The target is a HigA family addiction module antitoxin from the Terrabacteria group, possibly a single domain of it: MHIAYRLAKEIHIPQSRISDILSGERGITADTAMRFAMYFGTTPQFWLNIQNQYDLDMLKVSGKIVNMSDIRPYNLMQG

The starting binder is a nanobody, numbered sequentially along its chain: DVQLVESGGGLVQPGGSLRLSCAASESISDDHPMAWYRQGPGEQRELVAVILTKSFIAYADSVKGRFTISRDNAKNMVYLLMSNLRPEDTAVYYCNRIPNNPWGQGTQVTVSS

The two are predicted to dock like this:
């Protein structure tokens, strides 16, 4: 029995959505985080923090942070 | 339902390590999410770590970087490797097969200086 099928039944979300989340094809939204939290006995932040960390990690791996090197902190800008 | 027997707990000093084991009475496979929960004195049981799939493993923020959940399906075993233990990790630790499985007796972990 597939995990996506069982989770879909238990938290009332379509199986395809859960499958996409577990494979990394779809992010964890606030609605999904709340449902996971109720089911697994966590805070919704447990799941949202996983998504946030993933997003930050993907940004770092992509090298896009180098493109942000010209952003000057507001408190260091010339008056 | 699967009978789960936790073991490997004990008394350990802060900074120490323990490996908890969970023996399942029936075959477990990658289609069965496995988790560790813990319950401290006067607290609600909380999720510590879960393997939803081979590529989706999640940890509570309080244990990230210190705890590692793993499974050995051939032996019907689940493990929790705990390192750099702190007094706040003191709890009874339970493994569980999600979604619908009775809780075992758990294994006590006590971190005391």
């Amino acid at each position: 029995m597939h995990i996506a099928y069982r989770l879909a039944k238990e938290i009332h979300i379509p199986q395809s959505r859960i499958s996409d989340i577990l494979s990394g094809e779809r992010g964890i939204t606030a609605d999904t985080a709340m449902r996971f939290a109720m089911y697994f006995g966590t805070t919704p932040q447990f799941w949202l923090n996983i998504q946030n960390q993933y997003d930050l990690d993907m940004l770092k791996v992509s090298g896009k942070i180098v493109n942000m090197s010209d952003i000057r902190p507001y408190n260091l800008m010339q008056g | 339902d699967v009978q789960l027997v936790e073991s490997g707990g004990g008394l350990v000093q802060p900074g120490g390590s323990l490996r908890l084991s969970c023996a399942a009475s029936e075959s477990i496979s990658d289609d069965h999410p496995m988790a560790w929960y813990r319950q401290g004195p006067g607290e609600q049981r909380e999720l510590v770590a879960v393997i939803l799939t081979k590529s989706f493993i999640a940890y509570a923020d309080s244990v990230k970087g210190r705890f590692t959940i793993s499974r050995d399906n051939a032996k019907n075993m689940v493990y929790l490797l705990m390192s750099n233990l702190r007094p706040e990790d003191t709890a009874v630790y339970y493994c569980n097969r999600i979604p619908n499985n009775p809780w075992g007796q758990g294994t006590q972990v006590t971190v005391s200086s």

All structures and binding effects here come from computational predictions, not measurements.

## Design 1: F56R/A58G/P99A

In the starting binder, F56 rests on target L22, A58 on target F46 and I50, and P99 on target R6 and Y39. With F56R/A58G/P99A, binding should strengthen, so this design becomes the template, the best so far and the base for further mutations.

The binder shifts. Its R56 hydrogen-bonds to the backbone of target I21 and L22 and lies against I50 and Y54, while binder G58 and A99 only graze the surface. Binder L47 gains target F40 and W47, though binder Y37 loses its hydrogen bond to F40. Arginine's long stem and polar tip plausibly suit this mixed surface, but no single mutation can take the credit.

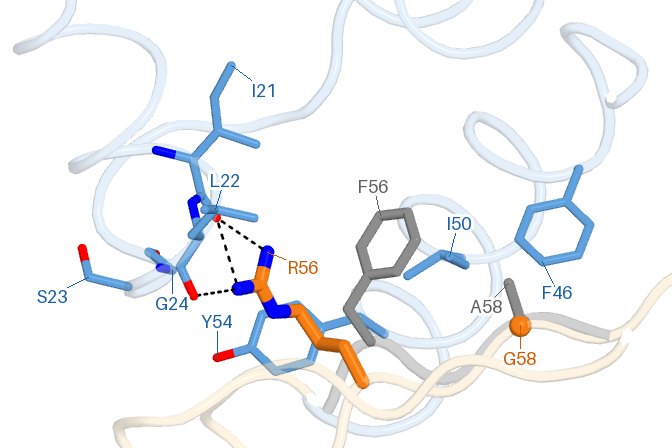
F56R/A58G near target I21, L22, F46, I50 and Y54, with the old binder overlaid on the new pose (old side chains gray, new ones orange, target residues blue). Only one of the repeated predictions is pictured each time, with dashes for its possible hydrogen bonds; a bond that most other predictions lack is treated as absent in the text.

## Design 2: D31G/I98L

Binder D31 has no stable contact, while I98 sits against target F40 and W47. D31G/I98L probably leaves the binder holding more tightly, and it becomes the template.

G31 also finds no steady partner, and L98 keeps target F40 while trading W47 for I3. Leucine's shape may fit this hydrophobic patch better, though an indirect effect of the glycine is possible too.

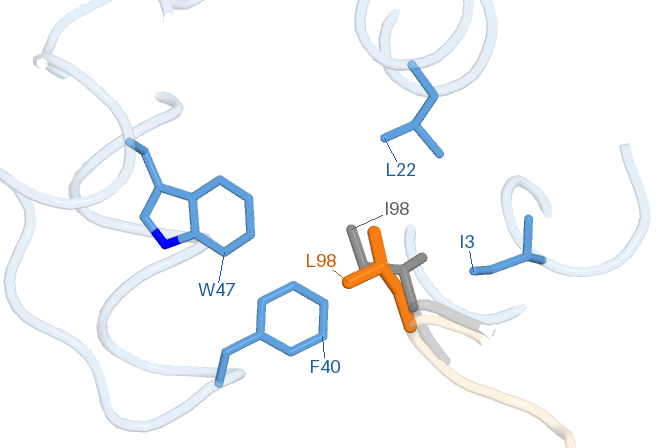
I98L with target I3, L22, F40 and W47.

## Design 3: G58L/Y59F/L98Y

Binder G58 skims target F46 and I50, Y59 skims target F46, and L98 meets target I3 and F40. The predicted result of G58L/Y59F/L98Y is a far looser binder, so the template stays.

The binder docks differently, with L58 on target I50 and Q53, Y98 on target F40, T42 and F46, and F59 lacking a steady contact. The larger side chains at 58 and 98 may not fit the previous arrangement.

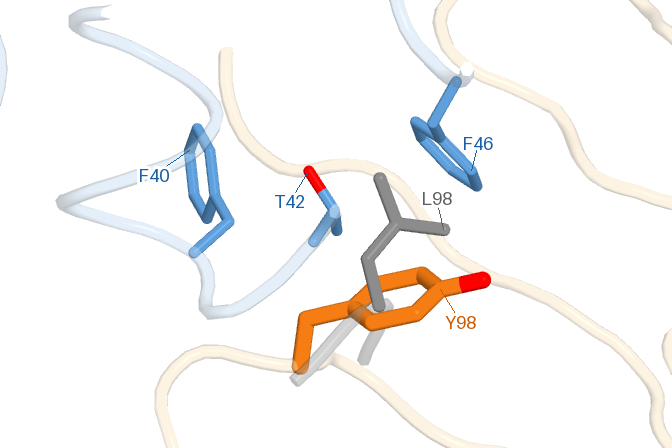
L98Y with target F40, T42 and F46, the old binder overlaid on the new pose.

## Design 4: L52H

Binder L52 leans on target I50. Compared with the template, the L52H variant is predicted to bind far worse, and it is dropped.

No reliable binding pose emerges, so the new contacts are unknown. A polar, rigid histidine ring is probably a poor substitute for leucine beside a hydrophobic isoleucine.

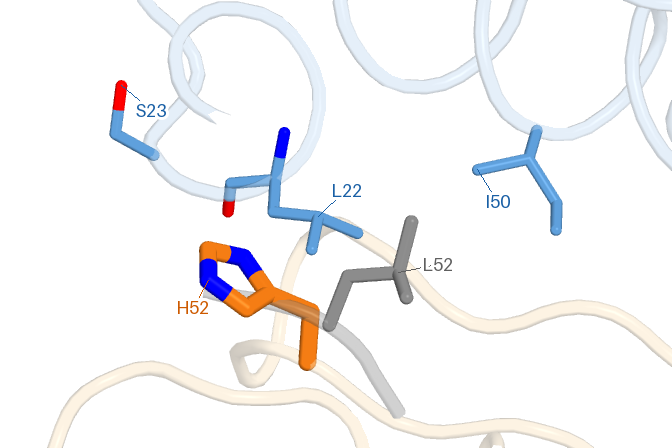
L52H with target L22, S23 and I50.

## Design 5: G58F

Binder G58 lies just within reach of target F46 and I50. Under G58F, predicted binding is severely impaired, and glycine stays.

Again the binder cannot be placed with confidence. The likely problem is space: where the binder's backbone passes close to a target helix, a phenyl ring could force the two apart.

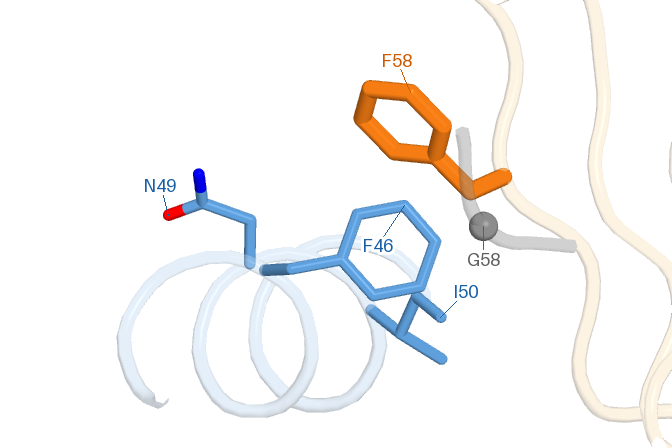
G58F with target F46, N49 and I50.

## Design 6: L52Y/I57F/G58R/Y59I

Binder L52 contacts target I50, and binder I57, G58 and Y59 brush the target's F46 and I50 patch. After L52Y/I57F/G58R/Y59I, the binder is expected to hold on far more loosely than the template, which is retained.

There is no trustworthy pose to inspect. Added bulk at 52 and 58 is a reasonable suspect, since each position has already responded badly to a ring.

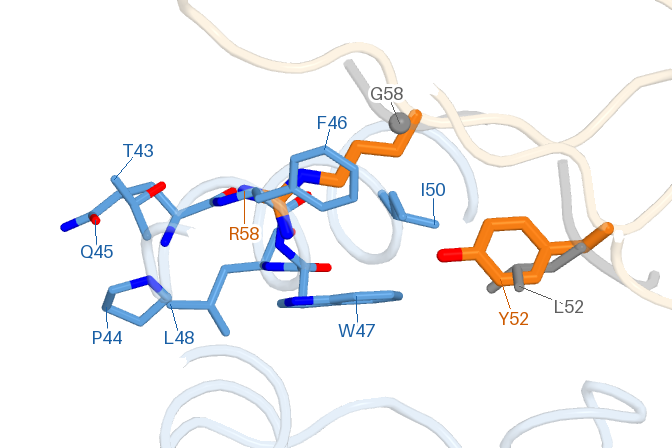
L52Y/G58R overlaid on the earlier design's pose, near target Q45, F46, W47 and I50.

## Design 7: K54Y

Binder K54 hydrogen-bonds to the backbone of target G24 and rests against G24 and Y54. When K54Y is applied, binding should stay about the same, so the template keeps lysine.

The tyrosine still lies against target G24 and Y54, but without the hydrogen bond. Elsewhere, binder A99 gains target F40 and binder L52 loses target I50. Covering this spot may matter more than making that particular bond.

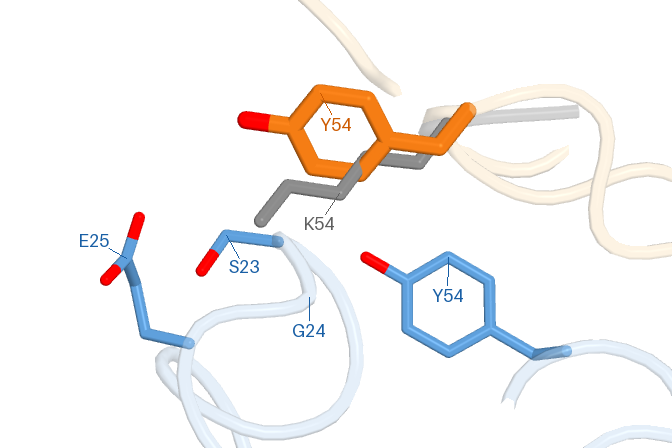
K54Y with target S23, G24, E25 and Y54.

## Design 8: T53S

Binder T53 nestles against target S23 and hydrogen-bonds to the backbone of L22 and S23. T53S probably tightens binding, and it joins the template.

Serine keeps those contacts and adds a hydrogen bond to the backbone of target G24, while binder L52 eases off target I50. The added bond need not be the cause: shedding threonine's branching methyl group may simply allow a more comfortable fit at the end of this target helix.

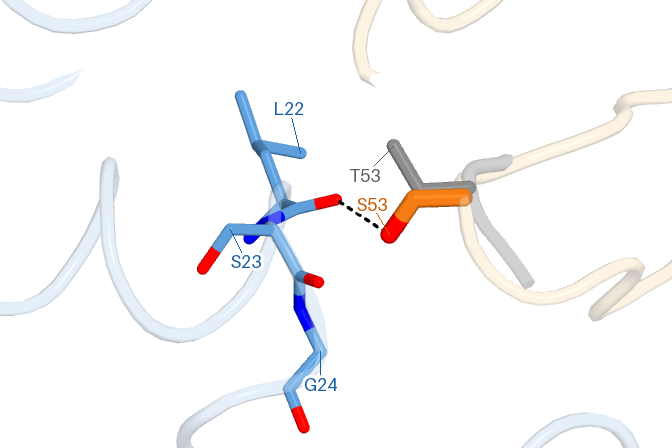
T53S with target L22, S23 and G24.

## Design 9: I57T/G58N

Binder I57 lightly touches target I50, as G58 does target F46 and I50. I57T/G58N comes out as likely far weaker than the template and is set aside.

T57 remains peripheral, while N58 presses on target F46 and I50 and hydrogen-bonds to the F46 backbone. However, binder L47 loses its packing against target F40, and binder K54 against target G24. Filling the space at 58 may unseat other parts of the interface, although I57T could contribute.

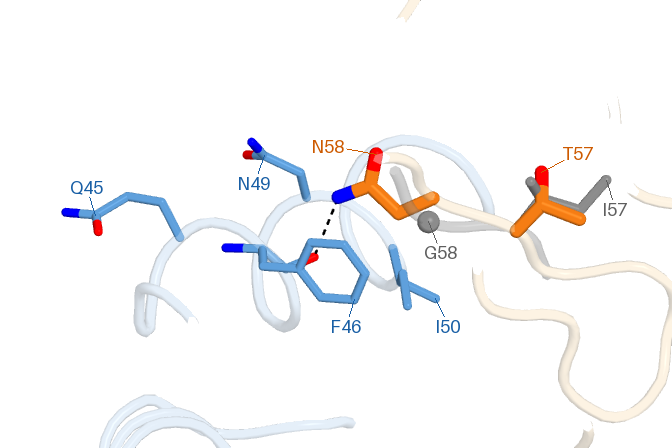
I57T/G58N with target Q45, F46, N49 and I50.

## Design 10: R56K/Y59H

Binder R56 bonds to the backbone of target I21 and L22 and lies along I50 and Y54, while binder Y59 grazes target F46. Set against the template, R56K/Y59H is predicted to bind worse and is not kept.

K56 retains target I50 and Y54 but hydrogen-bonds to Q51 and the G24 backbone instead. Binder H59 still only grazes target F46. Since the positive charge survives, arginine's reach and bonding geometry may be what counts, though the mutations are not tested separately.

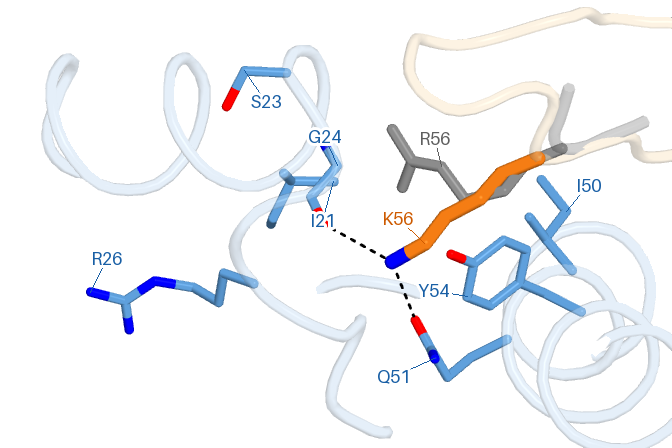
R56K with target I21, G24, I50, Q51 and Y54.

## Design 11: S53G

Binder S53 sits against target S23 and bonds to the backbone of L22, S23 and G24. Modelled binding is impaired under S53G, so serine stays.

Glycine manages only a faint contact with target L22. Neighboring binder K54 also loses its packing against target G24 and Y54 and its salt bridge to E25. A side chain at 53 probably helps seat this whole stretch of the loop.

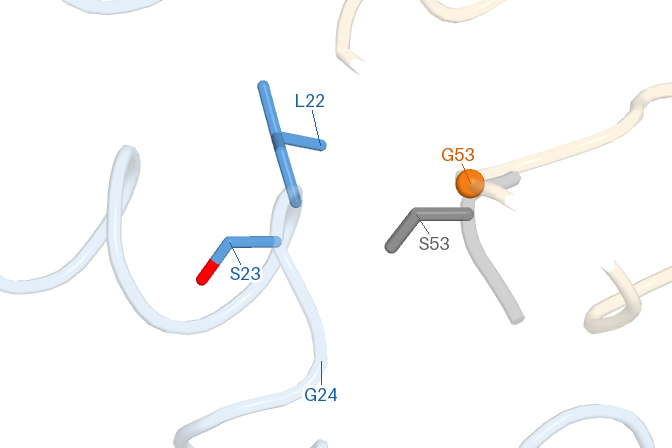
S53G with target L22, S23 and G24.

## Design 12: K54S/R56H/I57R/R97I

Binder K54 engages target G24, E25 and Y54, and R56 spans target I21, L22, I50 and Y54. Binder I57 skims target I50, as R97 does target M1 and I3. After K54S/R56H/I57R/R97I, the predicted grip is far looser, and the template stands.

S54 moves to target L22 and S23, giving up the salt bridge. H56 keeps target I50 and Y54 without the backbone bonds, R57 stays marginal, and I97 settles on target I3. The shorter side chains at 54 and 56 may lose more than the new contacts repay.

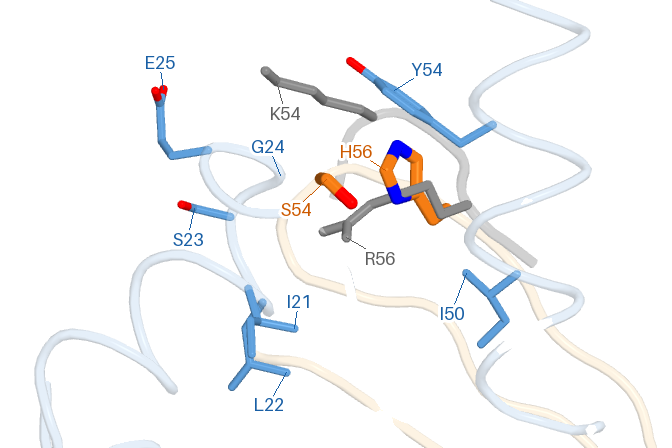
K54S/R56H with target I21, L22, S23, E25, I50 and Y54.

## Design 13: R56T/I57V

Binder R56 links the target's I21 and L22 backbone to its I50 and Y54, whereas binder I57 hardly reaches I50. With R56T/I57V, binding should weaken sharply, so the pair is discarded.

Both new residues merely brush target I50, and binder S53 and K54 lose contacts along target S23 to E25. Threonine is probably too short to bridge the surfaces that arginine joins.

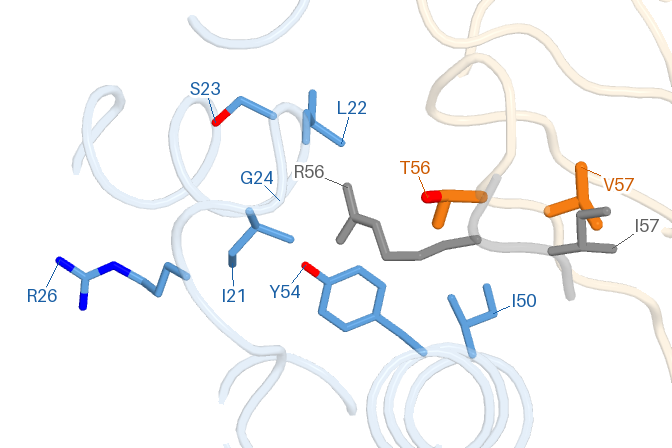
R56T/I57V with target I21, L22, I50 and Y54.

## Design 14: S53E

Binder S53 touches target S23 and hydrogen-bonds to the backbone from L22 to G24. S53E probably leaves binding about as tight, and the template is unchanged.

Glutamate loses those bonds but lies against target L22 and S23, while binder L52 gains target I50 and binder N100 gains target I3. The hydrogen bonds thus appear replaceable, perhaps provided an unbranched side chain still occupies the spot.

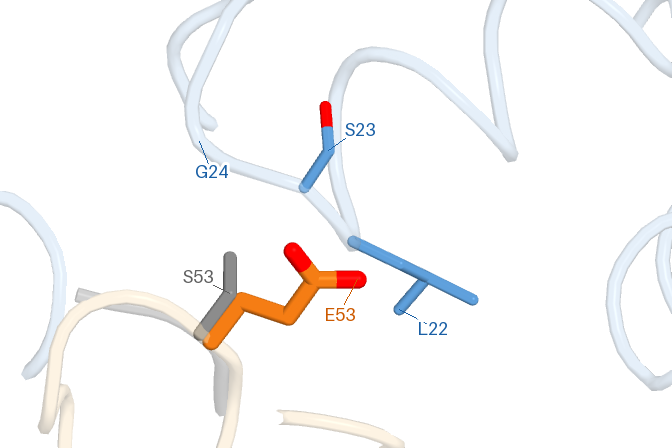
S53E with target L22, S23 and G24.

## Design 15: R56G/G58R/Y59F/N100K

Binder R56 holds target I21, L22, I50 and Y54. Binder G58 and Y59 lightly touch target F46, and N100 target M1. Next to the template, R56G/G58R/Y59F/N100K is computed to bind far worse and is dropped.

The prediction yields no dependable pose. Removing the bridging side chain at 56 while crowding 58 is a plausible explanation.

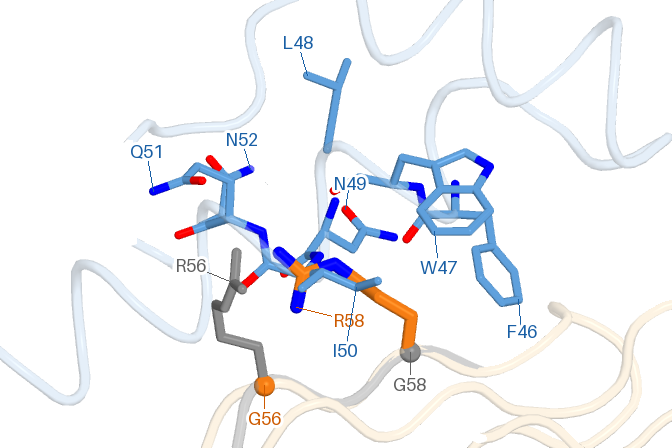
R56G/G58R overlaid on the earlier design's pose, near target F46, N49, I50 and Q51.

## Design 16: L52M/S53T/R56D/R97V

Binder S53 and R56 bond to the target backbone between I21 and G24. Binder L52 grazes target L22 and I50, and R97 target M1 and I3. After L52M/S53T/R56D/R97V, the binder is expected to hold far more loosely, so none of these carries forward.

Its placement is too uncertain to give contacts. R56D is a natural suspect, because short, negatively charged aspartate cannot donate hydrogen bonds to backbone carbonyls as arginine does. S53T also undoes an earlier gain.

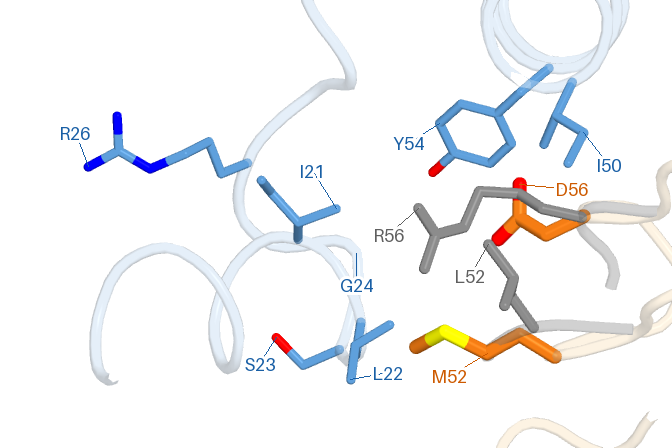
L52M/R56D overlaid on the earlier design's pose, near target I21, L22, I50 and Y54.

## Design 17: P33N/S55D/N100G/N101G

Binder P33 rests on target L22 and N100 brushes target M1, while binder S55 and N101 have no stable partners. The verdict on P33N/S55D/N100G/N101G is a likely tighter binder, which becomes the template.

N33 keeps target L22, and D55 makes no steady contact. Both glycines skim target R6, with G100 also near target I3. Binder L52 regains target I50, while S53 loses its bond to target L22. The glycines may help the CDR3 loop settle, but these contacts do not clearly explain the gain.

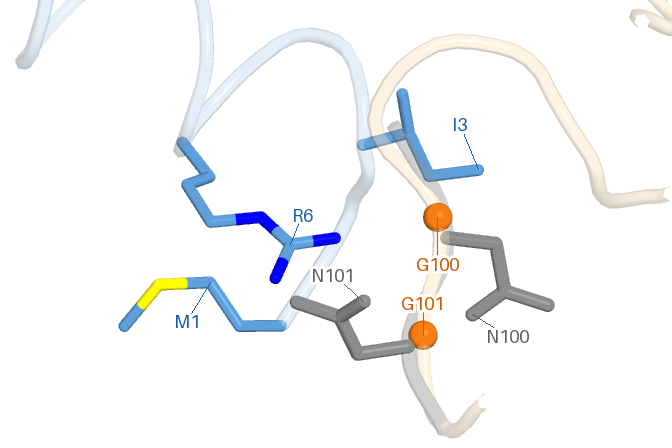
N100G/N101G with target M1, I3 and R6.

## What this target wants

Design 17 is the best overall, with a confidently modelled interface and far better predicted binding than the start. It carries D31G/P33N/T53S/S55D/F56R/A58G/I98L/P99A/N100G/N101G.

Its sequence is: DVQLVESGGGLVQPGGSLRLSCAASESISDGHNMAWYRQGPGEQRELVAVILSKDRIGYADSVKGRFTISRDNAKNMVYLLMSNLRPEDTAVYYCNRLAGGPWGQGTQVTVSS

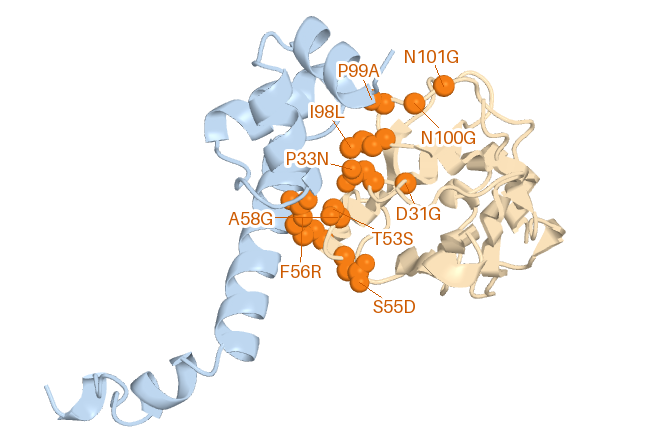
The final complex, with the target pale blue, the binder pale orange and side chains that differ from the start as orange spheres.

The predictions favor a binder that covers the target's hydrophobic helices while hydrogen-bonding to its backbone from I21 to G24. Binder L47, V50, L98 and A99 supply nonpolar side chains for target F40, F46 and W47, and binder L52 meets target I50.

In the binder's CDR2 loop, they favor arginine at 56, which can reach the target backbone while lying along target I50 and Y54. Position 53 does best with serine or glutamate rather than threonine or glycine, and 54 accepts lysine or tyrosine against target G24 and Y54.

The predictions argue against histidine at 52 and against replacing R56, although every such replacement comes with other mutations. They also favor leaving glycine at 58: every design that enlarges it is expected to bind far worse, even when the new side chain makes contacts of its own.